# Designing an antibody Fv against a Bacteroidota ferredoxin

Target ferredoxin sequence: MHLFLCNGGSCKAKGAEESTLRIRSLLSEKGISDRVHTTITLCNGRCNDGPVVISQPDGIWFKEITADACMAFVNSYIMNGETPESIRLYKYGDAVVNTAEIKVGKAQVKKTK

Starting Fv, numbered sequentially along each chain: VH: EVQLVESGGGLVQPKGSLKLSCAASGFTDSNPAMNWVRQAPGKGLEWVARILTSRIEGVTYYADSVKDRFTISRDDSQSMLYLQMNNLKTEDTAMYYCVRFGFQYWGQGTSVTVSS VL: DIQMTQSPASLSASVGETVTITCRASGNIYGYLAWFQQKQGKSPQLLVYNADNLADGVPSRFSGSGSGTQYSLKINSLQPEDFGSYYCQHTYDDPYTFGGGTKLEIK

Backbone model:
């Protein structure tokens, strides 16, 4: 399993750095750091839904993974195999990337050099 | 309808081996974390072993009392959970329950008696 | 490993009384505590999860409380069907240890 932990500006403002430390600490405490790899990323274009966590190979995007939510996320999804709909943004293979039930992120703006 | 059904219990001699099975049906997920819990006659509940979701393959946990003698495993294609019990001791005599994560769904148990 | 100390080991009470069973964890379990009822000859049944959430179908006379290392199950207005054994369990970290149990007998 590979987790991408969004640490773009808006996700950091919502506590993504603390969530990153919490998730990594929990994986170590549970003895599964060798099964779950984590990568810090910049913005993934879902700033209003932060902190965002993306899981592969499942292809699932999670919203609102705050420090307080990390224990439930690790226990429910990572360890027990449950996918909570309340924190799900998108799963690879969904016909619609953005649903009315999930807040829309900001579009990425192309920058010129 | 959600069901967990244990089988494979019986009478076995000390230092013997036994393999328990648990058939799961009616669940919407295909690879949940699973547990074995046991209860010796007239005694309390004892957690035995846990296997995590198949997404993070090979992750298992054991109570110290059974470590290196028992092996929890799973076959998701058949919705089966297993407990291989080796080098059995009289203190392993118990009812063995198959339990899904969250501990809401329990099987009815299968009885294991270790006696000469 | 976190050990659960459950008290009392046995309890006698009359129908209509209120009883409290306690569990103490040897370390912080952050509310990851469940309570079970087991009637003789039956599988355990979940009463409470995450310290204070009633499982589906559990009567409202049952309530859980606590935080940190101290947790309680309260049974208001005892009914004849409430006699049996009660267990706490933490689900914070492996191993998921149980308390020693409380046998509730009705006078």
């Amino acid at each position: 399993m590979h987790l991408f932990l969004c640490n773009g500006g808006s996700c950091k403002a919502k506590g993504a750095e603390e969530s990153t430390l919490r998730i990594r600490s929990l994986l170590s405490e549970k003895g599964i750091s060798d099964r779950v790899h984590t990568t810090i990323t910049l913005c993934n274009g879902r700033c209003n839904d932060g902190p965002v966590v993306i899981s592969q190979p499942d292809g699932i995007w999670f919203k609102e993974i705050t420090a307080d939510a990390c224990m439930a996320f690790v226990n429910s999804y990572i360890m027990n195999g449950e996918t909570p709909e309340s924190i799900r943004l998108y799963k690879y293979g969904d016909a619609v990337v953005n649903t009315a039930e999930i807040k829309v992120g900001k579009a990425q703006v192309k920058k010129t050099k | 309808e959600v069901q967990l059904v244990e089988s494979g219990g019986g009478l076995v001699q000390p230092k013997g081996s036994l393999k328990l099975s648990c058939a799961a049906s009616g669940f919407t997920d295909s690879n949940p974390a699973m547990n074995w819990v046991r209860q010796a006659p007239g005694k309390g509940l004892e957690w035995v072993a846990r296997i995590l979701t198949s997404r993070i393959e090979g992750v298992t946990y054991y109570a110290d009392s059974v470590k290196d003698r028992f092996t929890i495993s799973r076959d998701d294609s058949q919705s089966m959970l297993y407990l291989q019990m080796n080098n059995l001791k009289t203190e392993d005599t118990a009812m063995y329950y198959c339990v899904r994560f969250g501990f809401q769904y329990w099987g009815q148990g299968t009885s294991v008696t270790v006696s000469s | 490993d976190i050990q659960m100390t459950q008290s009392p080991a046995s309890l006698s009470a009359s129908v209509g009384e209120t009883v409290t069973i306690t569990c103490r964890a040897s370390g912080n379990i952050y509310g990851y505590l469940a309570w079970f009822q087991q009637k003789q000859g039956k599988s355990p049944q979940l009463l409470v999860y995450n310290a204070d959430n009633l499982a589906d179908g559990v009567p409202s006379r049952f309530s859980g409380s606590g935080s940190g290392t101290q947790y309680s199950l309260k049974i208001n207005s005892l009914q004849p069907e409430d006699f049996g054994s009660y267990y706490c369990q933490h689900t914070y970290d492996d191993p998921y240890t149980f308390g020693g149990g409380t046998k509730l007998e009705i006078k």

All structures and outcomes here are computed predictions, and none has been confirmed by experiment.

## The contacts around target Asn80 and Met71

What do heavy F101T and light Y32S do, given that heavy Phe101 rests against target Asn80 and Glu82, and light Tyr32 against target Met71?

Predicted binding is about the same, so the starting design remains the parent sequence, on which the next step builds. Threonine keeps both contacts and hydrogen-bonds to target Asn80, while serine loses target Met71. The effects may cancel, or both may be small.

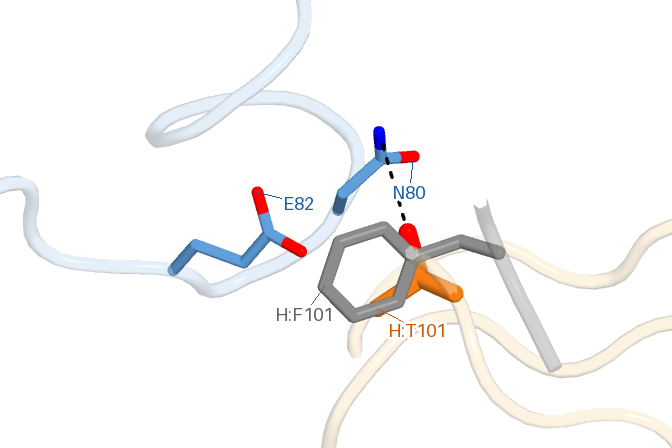
Heavy F101T beside target Asn80 and Glu82, with the old side chain gray, the new one orange and target residues blue. Each close-up shows one of several predicted models, with close polar atoms joined by dashes; the text follows the consensus of the predictions, so the two can differ.

Heavy Pro32 grazes target Asn80, and light Asp93 forms a salt bridge with target Lys30. What follows from heavy P32L with light D93N?

The pair gives a predicted gain and enters the parent sequence. Leucine lies against target Gly81 and Glu82, while asparagine holds target Lys30 through a hydrogen bond. The added packing plausibly helps, although neither mutation is tested alone.

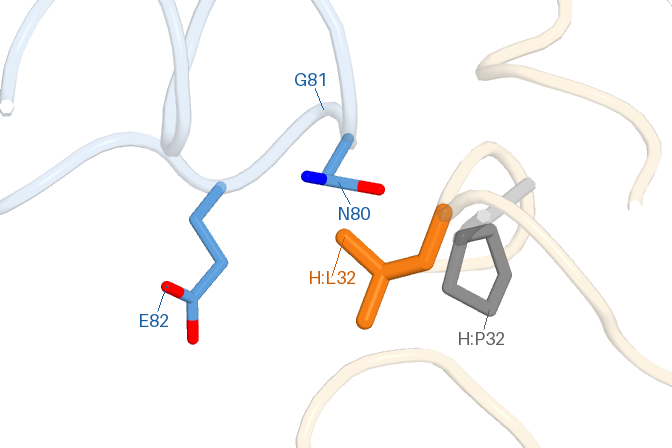
Heavy P32L beside target Asn80, Gly81 and Glu82.

How do heavy N31K and T53K fare? Both original residues touch target Asn80 and Gly81, heavy Asn31 only faintly, and heavy Thr53 shares a backbone hydrogen bond with target Met79.

This variant is predicted to bind more weakly and is dropped. Heavy Lys31 finds no lasting partner. Heavy Lys53 trades the backbone bond for a salt bridge to target Asp58 and a hydrogen bond to the target Tyr77 backbone. This step alone cannot show which lysine is responsible.

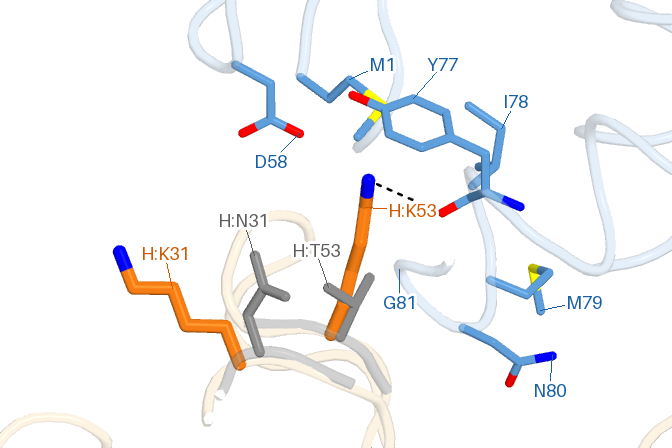
Heavy T53K and N31K with target Asp58 and Tyr77 through Gly81.

Heavy Ala33 bonds backbone to backbone with target Asn80, and light Tyr32 touches target Met71. What happens with heavy A33S and light Y32V?

A predicted loss results, and neither is kept. Serine adds a hydrogen bond to target Asn80, while valine loses target Met71. That contact also vanishes with light Y32S at no net cost, so its loss may not be the whole explanation.

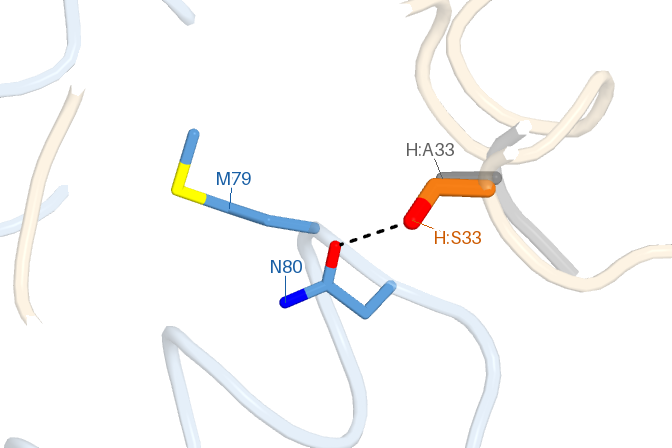
Heavy A33S beside target Met79 and Asn80.

## Heavy CDR-H2 and CDR-H3

What does heavy T53K do alone, replacing the threonine that lies along target Met79, Asn80 and Gly81?

Binding is predicted to weaken, so threonine stays. Lysine again reaches target Asp58 and Tyr77 and gives up the backbone bond to target Met79. Because heavy Arg55 already pairs with target Asp58, a second long, positive side chain may crowd the site.

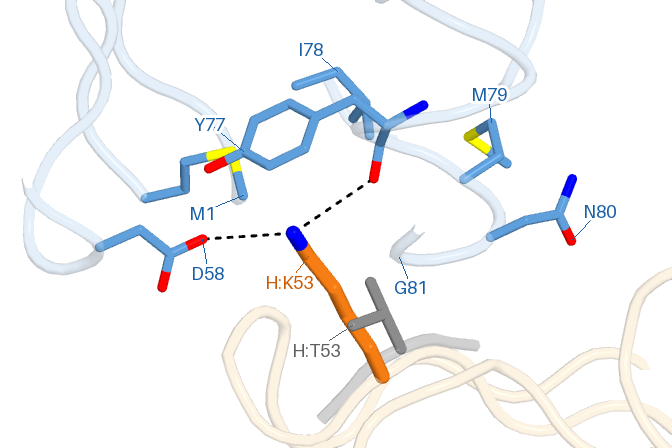
Heavy T53K with target Asp58, Tyr77, Met79 and Gly81.

Heavy Arg55 touches target Met1 and pairs with target Asp58, while heavy Phe101 meets target Asn80 and Glu82. What is the effect of heavy R55Y with F101I?

It is a predicted loss, leaving the parent sequence unchanged. Tyrosine contacts target Met1, Pro57 and Asp58 but cannot form the salt bridge, and isoleucine only brushes its neighbors. Losing the charge pair is a plausible cause, though another appears between heavy Asp29 and target Lys91, and neither mutation is isolated.

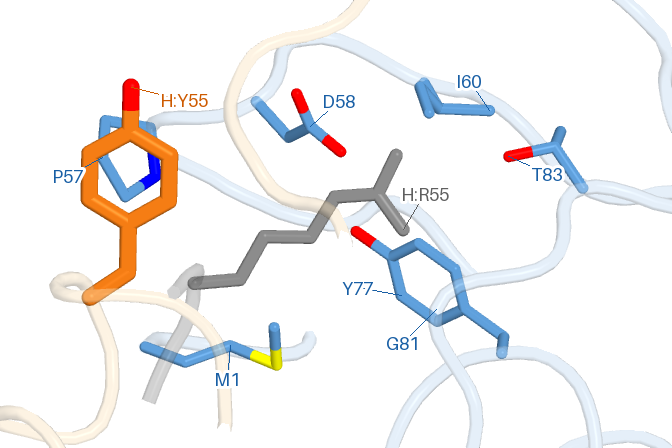
Heavy R55Y beside target Met1, Pro57 and Asp58.

Heavy Glu57 hydrogen-bonds through its backbone to target Arg35. How does heavy E57S compare?

Predicted binding holds level, and the mutation is not adopted. Serine makes the same bond, presumably because a backbone contact asks little of the side chain.

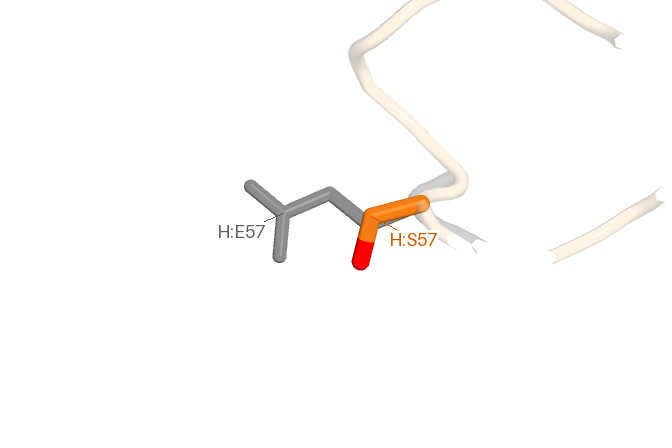
Heavy E57S, with no target residue near enough to be drawn.

What happens when heavy F101A removes the ring lying against target Asn80 and Glu82?

The design is predicted to bind more tightly and becomes the parent sequence. Alanine still touches target Asn80. Around target Met79, heavy Arg50 gains a hydrogen bond and heavy Tyr61 a packing contact, while heavy Thr53 loses its backbone bond. Removing bulk may let the interface settle differently.

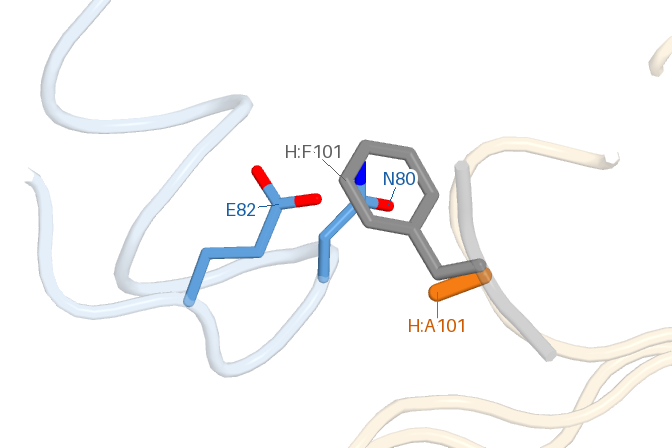
Heavy F101A beside target Asn80 and Glu82.

## The light-chain loops

Light Tyr30 and Tyr92 both touch target Met71, and the latter also hydrogen-bonds to target Glu29 and Lys30. What comes of light Y30S with Y92W?

The prediction hardly moves, and both tyrosines stay. Serine loses contact, while tryptophan keeps target Lys30 and Met71 but releases Glu29. Heavy Thr53 regains its backbone bond to target Met79, which may compensate.

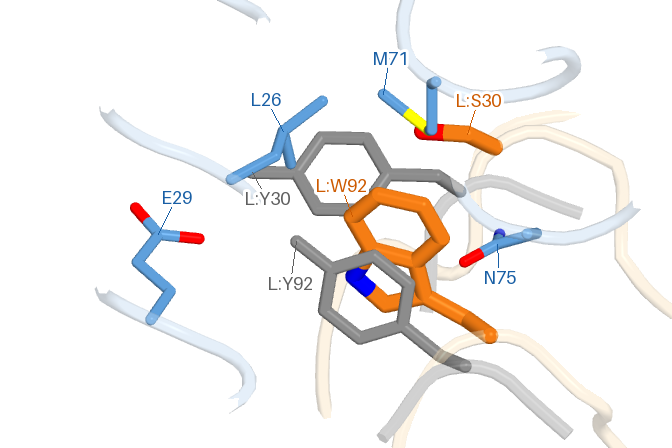
Light Y92W and Y30S with target Glu29, Met71 and Asn75.

Light Asp94 makes only glancing contact with target Met79. What does light D94M change?

It brings a predicted gain and is carried forward. Methionine's contact is just as faint, so the contacts do not explain the result. One possibility is that an uncharged side chain better suits this nonpolar neighbor.

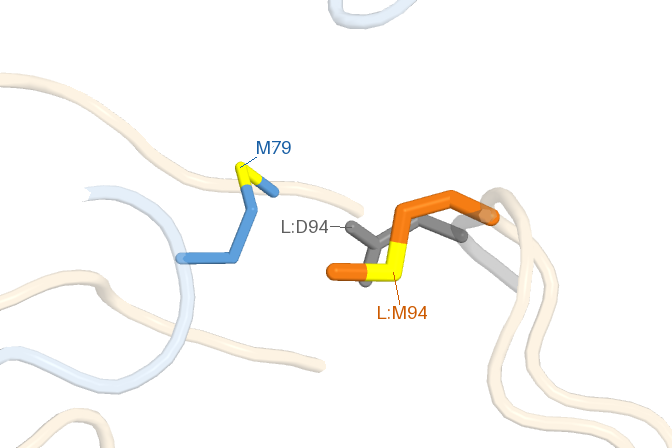
Light D94M beside target Met79.

## Heavy CDR-H2 and the surrounding loops

What if heavy E57D shortens the acidic residue whose backbone bonds to target Arg35?

Predicted binding is essentially unchanged, so glutamate remains. Aspartate forms a salt bridge with target Arg35 in place of the backbone bond, apparently an even trade.

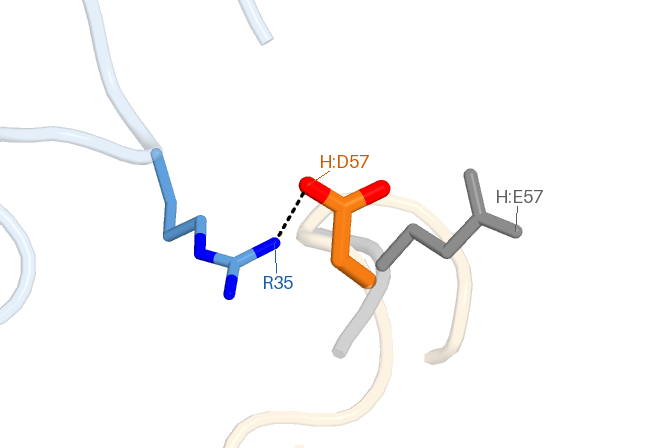
Heavy E57D beside target Arg35.

Heavy Asn31 now has no persistent partner, while heavy Ile56 sits against target Met1, Val36 and Ile78. How do heavy N31K and I56V perform together?

Tighter binding is predicted, and both join the parent sequence. Lysine skims target Gly81, and valine retains only target Met1. Heavy Arg55, however, gains contacts with target Met1 and Tyr77. A smaller neighbor may give the arginine room, though the credit belongs to the pair.

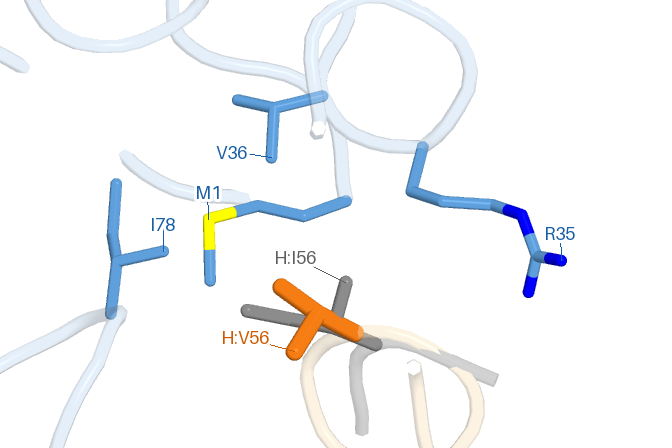
Heavy I56V with target Met1, Arg35, Val36 and Ile78.

Heavy Thr53 now only brushes target Asn80 and Gly81, and heavy Gln104 has no stable contact. Where do heavy T53K and Q104D lead?

They produce a large predicted loss and are discarded. Aspartate finds no partner. Lysine again engages target Asp58 and the Tyr77 backbone, while heavy Arg55 loses its bonds to the target Tyr77 and Gly81 backbones. This fits competition between the positive side chains, although heavy Q104D may contribute.

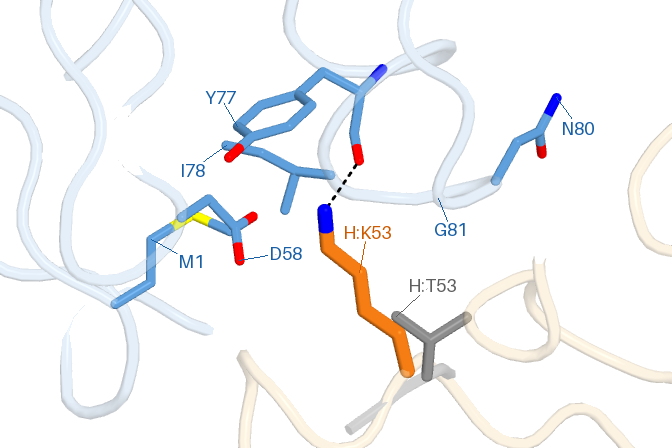
Heavy T53K with target Asp58, Tyr77, Asn80 and Gly81.

What about heavy R55S with A101S? Heavy Arg55 pairs with target Asp58 and hydrogen-bonds to target Tyr77, Gly81, Glu82 and Thr83, while heavy Ala101 touches target Asn80.

The variant is predicted to bind more weakly and is set aside. Heavy Ser55 hydrogen-bonds to target Met1 and Asp58, and heavy Ser101 to target Asn80. These bonds probably cannot replace the arginine's charge and reach, though the two effects are not separated.

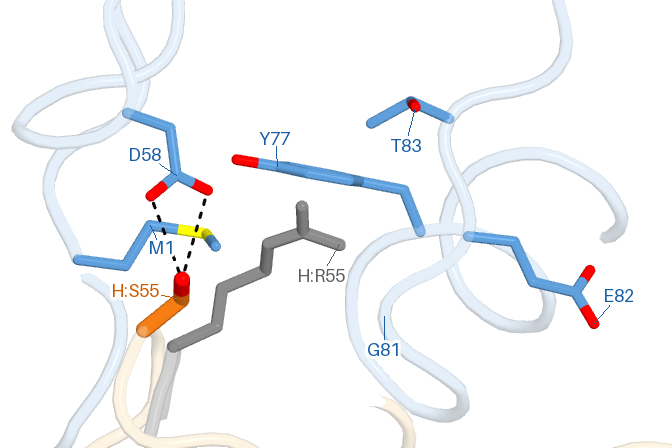
Heavy R55S with target Met1, Asp58, Tyr77 and Gly81 through Thr83.

Heavy Val56 touches target Met1, and light Tyr92 meets target Glu29, Lys30 and Met71. What do heavy V56H and light Y92R bring?

The predicted loss is large, and neither is retained. Histidine adds contacts with target Ile32, Arg35 and Ile78, but heavy Arg55 loses target Met1 and Tyr77. Light Arg92 pairs with target Glu29 while placing positive charge near target Lys30. Crowding, repulsion or both could be responsible.

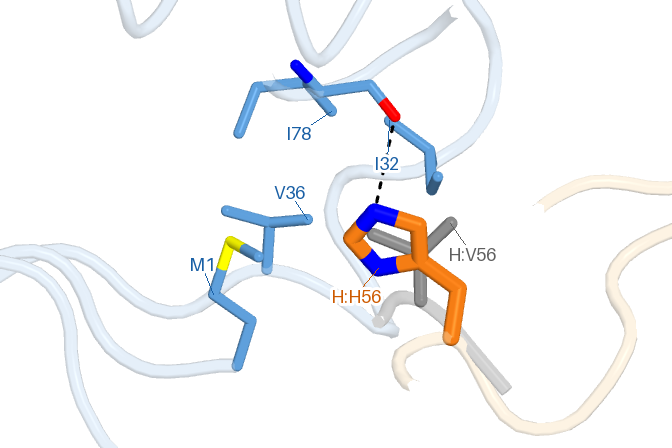
Heavy V56H with target Met1, Ile32, Val36 and Ile78.

## The whole interface

The best design carries heavy N31K, P32L, I56V and F101A with light D93N and D94M. It is predicted to bind far more tightly than the starting Fv, with a confidently modelled interface.

Its sequence: VH: EVQLVESGGGLVQPKGSLKLSCAASGFTDSKLAMNWVRQAPGKGLEWVARILTSRVEGVTYYADSVKDRFTISRDDSQSMLYLQMNNLKTEDTAMYYCVRAGFQYWGQGTSVTVSS VL: DIQMTQSPASLSASVGETVTITCRASGNIYGYLAWFQQKQGKSPQLLVYNADNLADGVPSRFSGSGSGTQYSLKINSLQPEDFGSYYCQHTYNMPYTFGGGTKLEIK

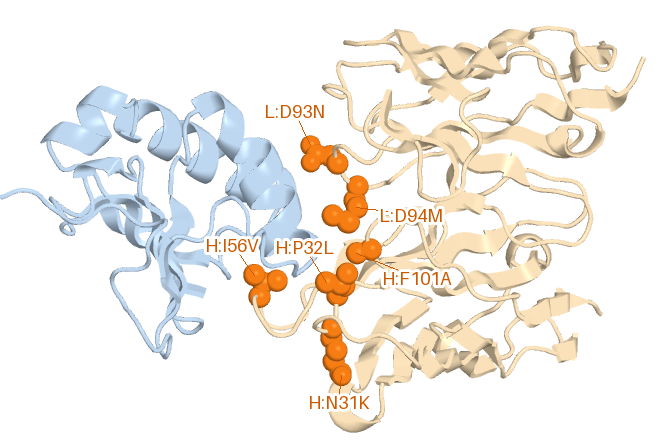
The final complex, with the target pale blue, the binder pale orange and the changed side chains as orange spheres.

The predictions favor a binder that surrounds target Met79 through Glu82, using heavy Leu32 and Leu52 for packing and heavy Arg50 and the Ala33 backbone for hydrogen bonds. They favor arginine at heavy 55, reaching target Asp58 and nearby backbone, with a compact nonpolar neighbor at heavy 56. Small alanine suits heavy 101, and uncharged methionine suits light 94. Light-chain tyrosines cover target Met71 and light Asn93 holds target Lys30, while heavy 57 tolerates serine or either acid.

The clearest thing to avoid is lysine at heavy 53. On the weaker evidence of paired mutations, the predictions also disfavor replacing heavy Arg55, combining heavy Ser33 with light Val32, and combining heavy His56 with light Arg92.